Engineer: The target is a YCII-related domain-containing protein from the Terrabacteria group, possibly just one domain of it. The site spans helices, strands and loops, and the binder is a nanobody, numbered sequentially rather than by an antibody scheme.

Target: MAYFVLKFVPHRPDFPADLSDAESSVMNEHFAYWQKRLKDGVAVVYGPVGDPAGVWGLAVVEVGAHADALALRDGDPVVAGGLGVTEVYPMLNALVR

Starting nanobody: EVQLVESGGGLVQAGESLRLSCAASGSNFIPVAMGWYRQPPGKQREGVAAITYFGKTTYAESVKGRFAISKANAKNTVYLQMNSLRPEDTAVYYCKVTTWSFQYWGQGTQVTVSS

Predicted starting complex, target first:
Amino acid sequence: MAYFVLKFVPHRPDFPADLSDAESSVMNEHFAYWQKRLKDGVAVVYGPVGDPAGVWGLAVVEVGAHADALALRDGDPVVAGGLGVTEVYPMLNALVR
Amino acid sequence: EVQLVESGGGLVQAGESLRLSCAASGSNFIPVAMGWYRQPPGKQREGVAAITYFGKTTYAESVKGRFAISKANAKNTVYLQMNSLRPEDTAVYYCKVTTWSFQYWGQGTQVTVSS
Repeated sequence: MAYFVLKFVPHRPDFPADLSDAESSVMNEHFAYWQKRLKDGVAVVYGPVGDPAGVWGLAVVEVGAHADALALRDGDPVVAGGLGVTEVYPMLNALVR
Repeated sequence: EVQLVESGGGLVQAGESLRLSCAASGSNFIPVAMGWYRQPPGKQREGVAAITYFGKTTYAESVKGRFAISKANAKNTVYLQMNSLRPEDTAVYYCKVTTWSFQYWGQGTQVTVSS
């Protein structure tokens, strides 16, 4: 098993304070998507990061291979819905609970 | 579940001041933005002022220079200082709290400004 960082970067810096109704629906689906991955033990942690340059979304996942992390990226409603871009990085080491 | 408690509304005369407050409580969470909307009698709800987590403020043009939004992050509380009130500021004022995934609205507080 390996650990990966998924960093969702919204297309604009005021996200999500300026959400449309359509975008809000995608964010609700995004919440459900990661809530399930937390429950299943796939996600270690999920949540928004308070970055002064703009809030972005963090997930840390435990999966078997890099391809599994890419599949989690591609399955995320915010990626499919075009709300931003998710970067995927392997963790070179991980200390976990 | 997040709950919003608004306070500070009332009846005042033109030129006077009021301070609204809105405290957000519930499960551990950090609002990304907090703000105030208002619904004047017979009109649609309109934005008044907002403040982001990092303190960036925005104001409706009609209230710039008279209203000031601020927050106390430790209490998840947003304030609206309303100075030099005018009869056209009469409305139900609603607190709005935005998280990463959800938006929450208060029940509203009445502000009435008599001439």

Where do they meet?

Analyst: All structures and binding effects here are computed, not measured. The nanobody's CDR3 places Trp100 among target residues including Phe8, Phe15, Met27 and Pro48. In CDR1, Val32 meets the target's Pro16, while CDR2 sets Phe54 against its Gly50–Pro52 loop.

Engineer: What does the nanobody mutation Ser101Phe do in CDR3?

Analyst: The predicted effect is positive. Serine reaches only the target's Phe31, whereas phenylalanine also contacts His30 and Tyr46, a ring plausibly suiting these aromatic neighbours. This becomes the parent sequence.

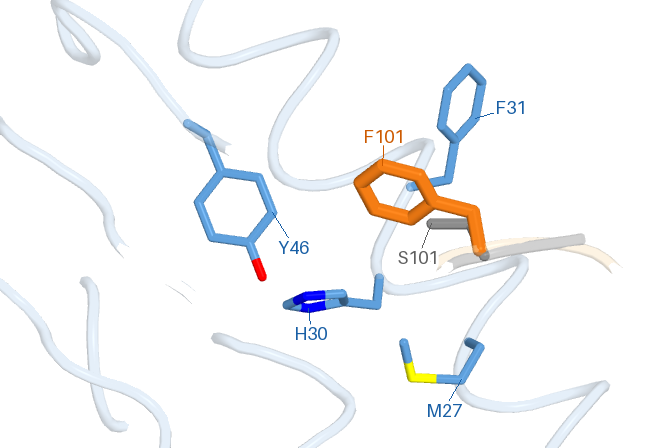
Ser101Phe near the target's His30, Phe31 and Tyr46, with the old side chain gray, the new one orange and target residues blue. Here and below, any dashes link polar atoms that lie close in one sampled model; the text follows the consensus of the predictions, so the two can differ.

Engineer: And Val32Ile, in CDR1?

Analyst: Its predicted effect is neutral. The longer side chain keeps the target's Pro16 and adds Val55, without evident benefit, so the parent stays.

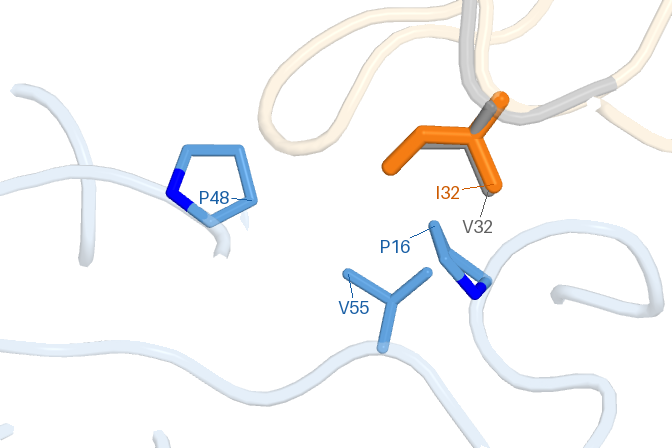
Val32Ile with the target's Pro16, Pro48 and Val55.

Engineer: What about Val32Ile + Phe54Asp?

Analyst: Again the predicted effect is neutral, and neither is kept. Ile32 adds the target's Val55, while Asp54 lets go of the Gly50–Pro52 loop. The nanobody also loses contacts, including Lys56's salt bridge to the target's Asp14. Its Tyr53, however, gains a hydrogen bond to the Gly50 backbone, which may compensate.

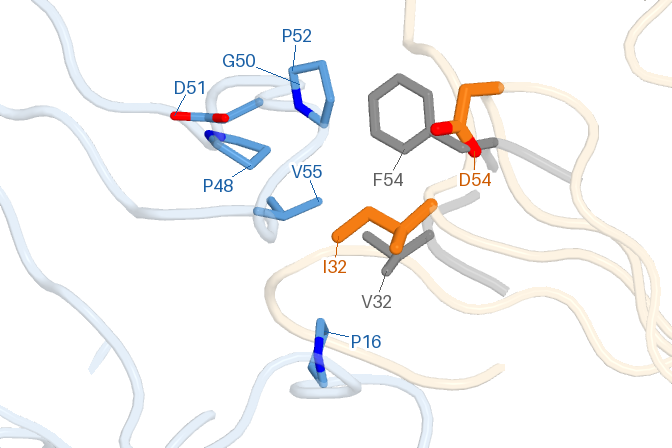
Val32Ile + Phe54Asp with the target's Pro16, Val55 and Gly50–Pro52.

Engineer: How does Ala33Ile + Thr98Met + Phe101Gln fare?

Analyst: The predicted effect is strongly negative, with no reliable bound arrangement. In the parent, Ala33 touches the target's Ala17, Thr98 its Pro16, and Phe101 its aromatic patch. Crowding or loss of the ring could be responsible, but the trial cannot separate them.

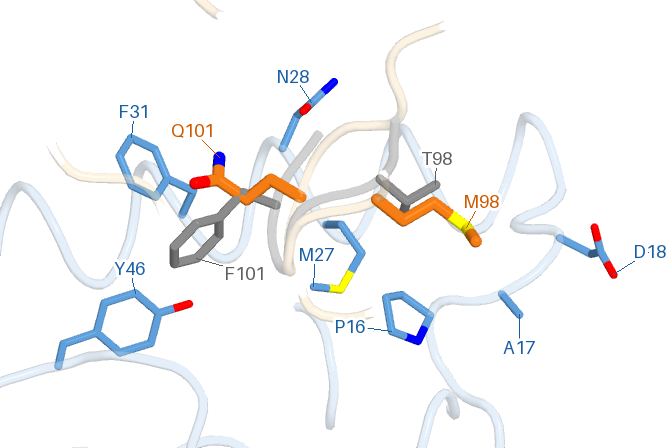
Phe101Gln and Thr98Met near the target's Pro16, Ala17, Phe31 and Tyr46.

Engineer: Take Val32Met + Phe54Ser + Phe102Tyr.

Analyst: These have a large negative predicted effect. Met32 extends to the target's Pro48 and Val55, but Ser54 only grazes Pro52, and Tyr102 keeps Phe31 while losing Asn28. The nanobody's Trp100 also loses the target's Pro10. No individual mutation can be blamed.

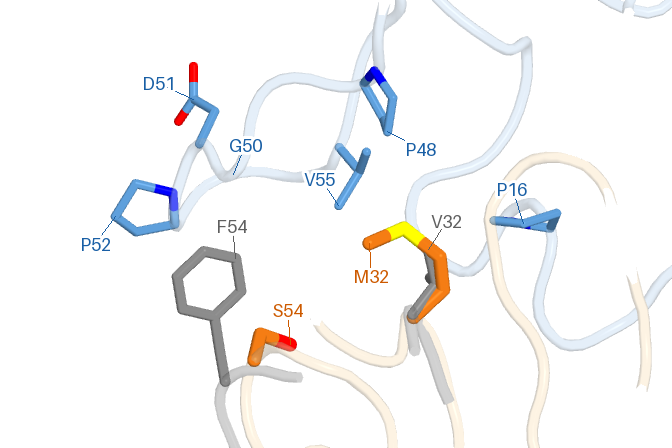
Val32Met and Phe54Ser with the target's Pro16, Pro48, Val55 and Gly50–Pro52.

Engineer: What happens with Val32Ile + Thr99Glu?

Analyst: The predicted effect is positive, and both enter the parent sequence. Ile32 adds the target's Val55 again, while Glu99 in CDR3 merely brushes Pro16, as threonine does. Since Val32Ile alone is neutral, glutamate seems to matter, by itself or in combination, though the contacts don't show why.

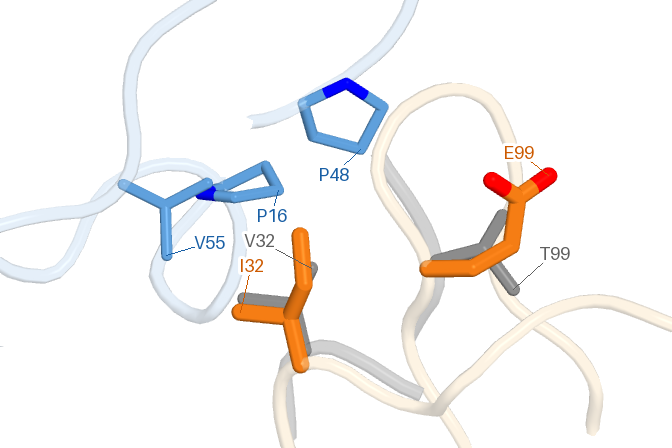
Val32Ile + Thr99Glu with the target's Pro16, Pro48 and Val55.

Engineer: And Phe54Tyr + Phe102Ile + Gln103Val?

Analyst: Here the predicted effect is sharply negative. Tyr54 holds the loop contacts and adds a hydrogen bond to the target's Gly50 backbone. But Ile102 loses the target's Asn28, Val103 gives up glutamine's faint touch on Pro16 and Leu19, and Trp100 loses Pro10. Disturbing CDR3 may outweigh the new bond.

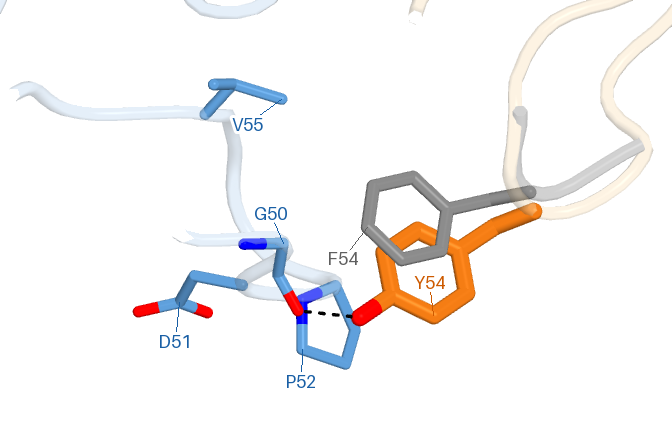
Phe54Tyr with the target's Gly50–Pro52 and Val55.

Engineer: What does the reversion Phe101Ser do alone?

Analyst: It has a strongly negative predicted effect. Serine keeps the target's Phe31 and hydrogen bonds to Tyr46, but the ring's packing against His30 and Tyr46 goes. Neighbouring Trp100 loses Pro10 and its own bond to Tyr46, suggesting that Phe101 also helps seat the tryptophan.

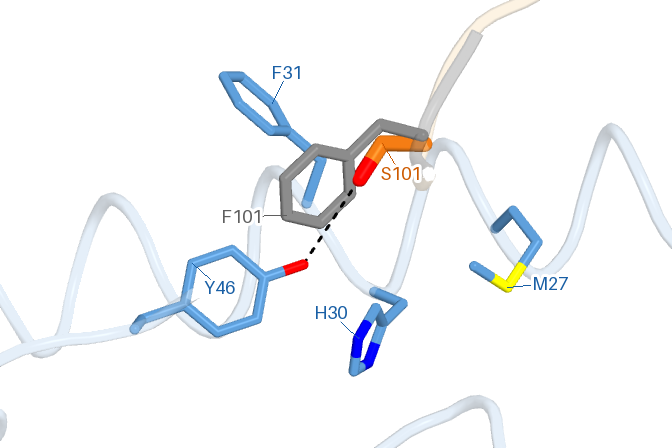
Phe101Ser with the target's Met27, His30, Phe31 and Tyr46.

Engineer: How about Ile30Leu + Glu99Gly + Phe101Ser?

Analyst: The predicted effect is heavily negative, and no dependable complex emerges. In the parent, Ile30 in CDR1 has no stable target contact and Glu99 hardly any. Losing Phe101 is costly by itself, and glycine might loosen CDR3 further.

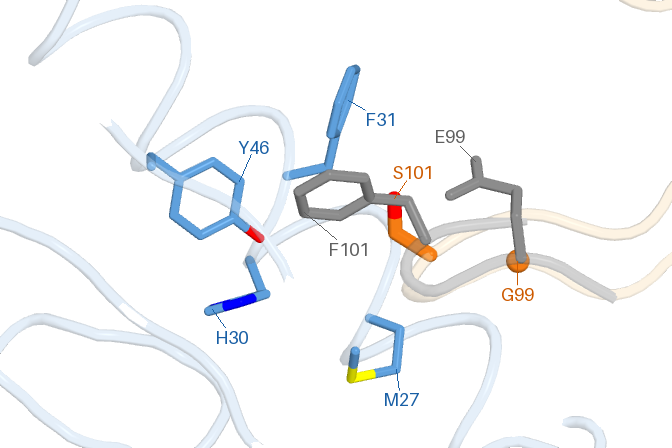
Phe101Ser and Glu99Gly near the target's His30, Phe31 and Tyr46.

Engineer: What comes of Tyr53Phe + Phe54Asp + Thr98Ile?

Analyst: The predicted effect is positive, making this the parent sequence. Where Tyr53 has no lasting contact, Phe53 lies against the target's Gly50, Asp51 and Val55, while Asp54 retreats to a light touch on Pro52. Position 98 shifts from the target's Pro16 to Ala17. The nanobody's Gln103 gains a hydrogen bond to the Pro16 backbone, and Lys56 loses its salt bridge. Better nonpolar packing may help, but the credit belongs to the set.

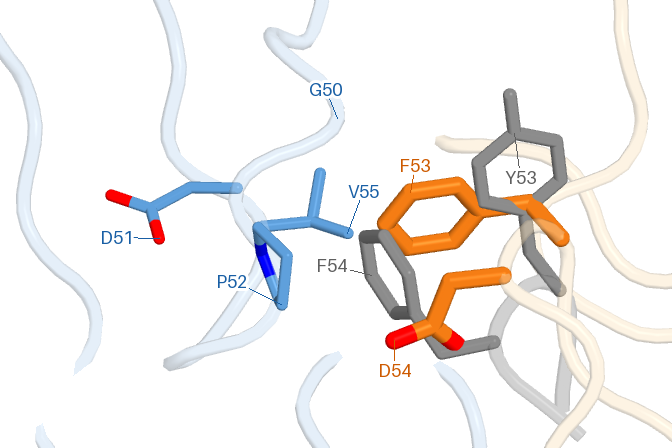
Phe54Asp and Tyr53Phe with the target's Gly50–Pro52 and Val55.

Engineer: And Trp100Ser?

Analyst: Its predicted effect is strongly negative, leaving no credible docked structure. Tryptophan fills a largely hydrophobic pocket and hydrogen bonds to the target's His30 and Tyr46. Serine is presumably far too small to do that.

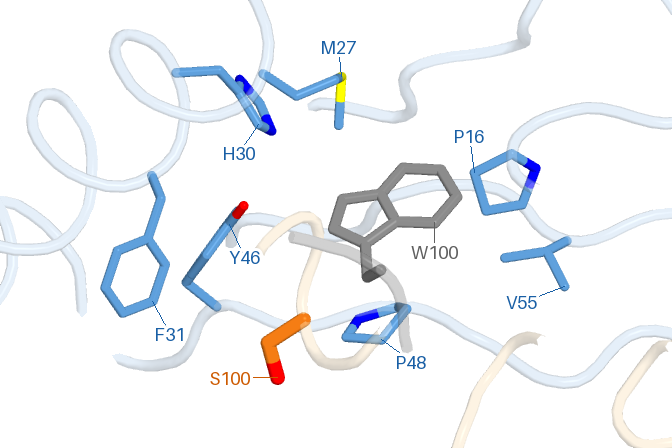
Trp100Ser with target residues including Met27, His30, Tyr46 and Pro48.

Engineer: What about Asp54Thr + Trp100Tyr + Phe101Tyr?

Analyst: Together they have a large negative predicted effect. Thr54 settles against the target's Pro52, and Tyr101 adds Pro48 to its aromatic contacts. Tyr100, though, loses Phe8, Pro10, Trp56, Gly57 and the hydrogen bonds tryptophan makes. An underfilled pocket is the likeliest cause, although it isn't isolated.

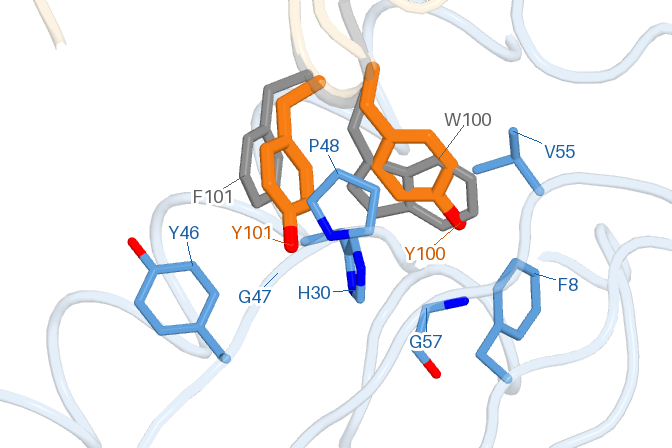
Trp100Tyr and Phe101Tyr with target residues including Phe8, His30, Tyr46 and Pro48.

Engineer: What does Phe53Arg do in CDR2?

Analyst: The predicted effect is negative. Arginine only skims the target's Gly50, giving up Asp51 and Val55, and the nanobody's Trp100 loses its bond to His30. No salt bridge forms with Asp51, so this spot seems to prefer a flat nonpolar ring to a flexible charge.

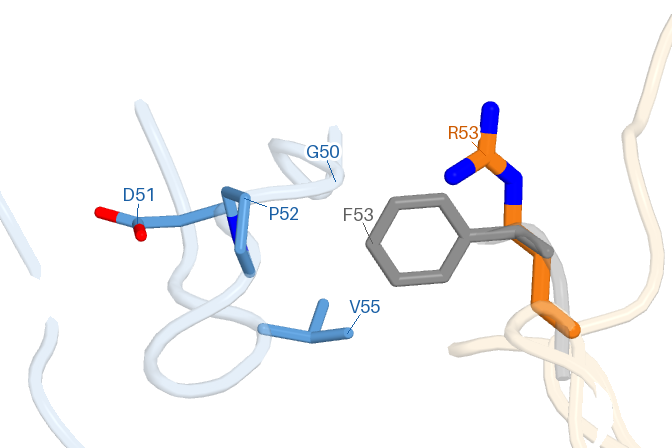
Phe53Arg with the target's Gly50–Pro52 and Val55.

Engineer: Consider Phe53Tyr + Thr58His + Phe101Ser.

Analyst: The predicted effect is steeply negative. Tyr53 hydrogen bonds to the target's backbone at Gly50 and Asp51, and position 58 stays off the interface. Ser101 again trades ring packing for a bond to Tyr46, which Trp100 loses. That mutation could explain the drop, so Tyr53 is hard to judge.

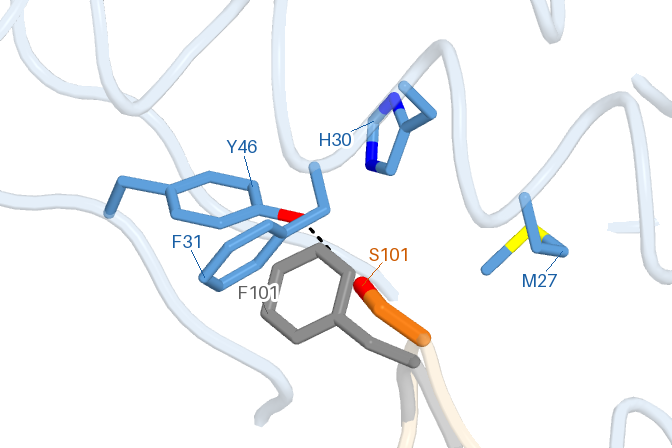
Phe101Ser beside the target's Met27, His30, Phe31 and Tyr46.

Engineer: And Ile32Phe + Phe53Ile + Asp54Ser?

Analyst: A strongly negative effect is predicted. Phe32 meets the same target residues as isoleucine, Pro16 and Val55, while Ile53 and Ser54 both disengage. Gln103 loses its backbone bond too. Releasing the target's loop is a plausible cause, though extra bulk at 32 may contribute.

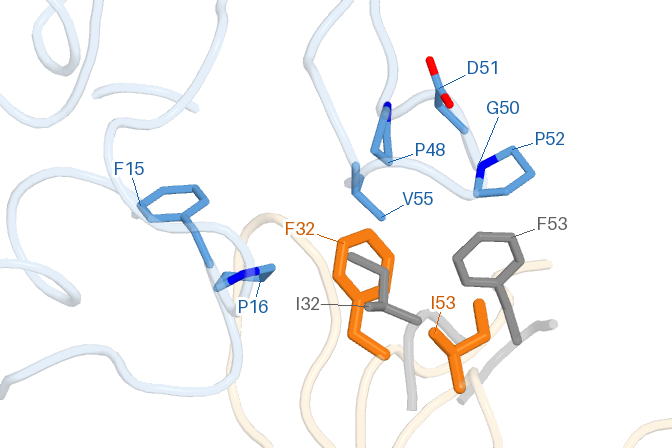
Ile32Phe and Phe53Ile with the target's Pro16, Val55 and Gly50–Pro52.

Engineer: How does Trp100His fare?

Analyst: The predicted effect is strongly negative, without a trustworthy binding geometry. Histidine is aromatic and can hydrogen bond, but is probably too small and polar for the pocket tryptophan occupies.

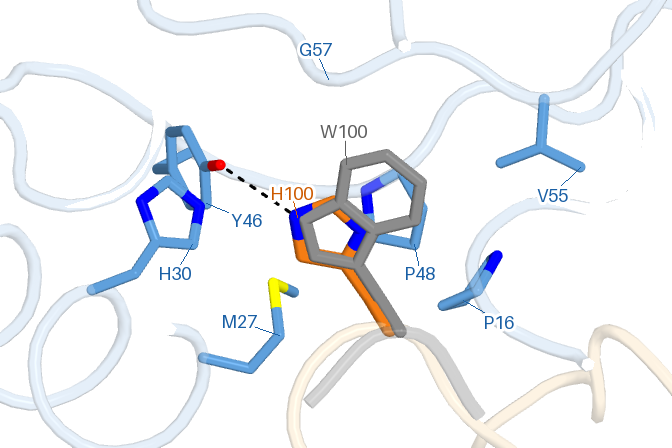
Trp100His with target residues including Met27, His30, Tyr46 and Pro48.

Engineer: Which design is best overall?

Analyst: The one carrying Val32Ile + Tyr53Phe + Phe54Asp + Thr98Ile + Thr99Glu + Ser101Phe. Its predicted binding is far better than the starting nanobody's, with a confidently modelled interface.

Final nanobody: EVQLVESGGGLVQAGESLRLSCAASGSNFIPIAMGWYRQPPGKQREGVAAITFDGKTTYAESVKGRFAISKANAKNTVYLQMNSLRPEDTAVYYCKVIEWFFQYWGQGTQVTVSS

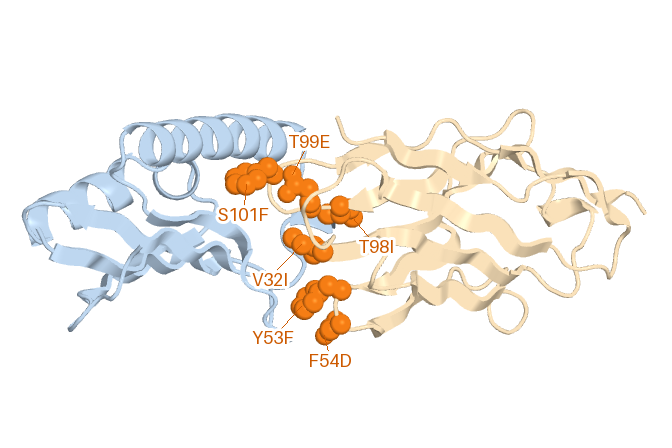
The final complex, with the target pale blue, the nanobody pale orange and side chains that differ from the start as orange spheres.

Engineer: So what does this target want from a binder?

Analyst: The predictions favor aromatic packing, led by Trp100 in the hydrophobic pocket and Phe101 against the target's His30, Phe31 and Tyr46. They also favor Phe53 against Gly50, Asp51 and Val55, in which case position 54 needs no ring.

Support is less direct for Ile32 and Ile98 around the target's Pro16 and Ala17, for Glu99, and for retaining Phe102 beside Phe31 and Gln103 at the Pro16 backbone. The predictions argue against smaller side chains at 100, serine at 101, arginine at 53, and trading away ring packing for a hydrogen bond.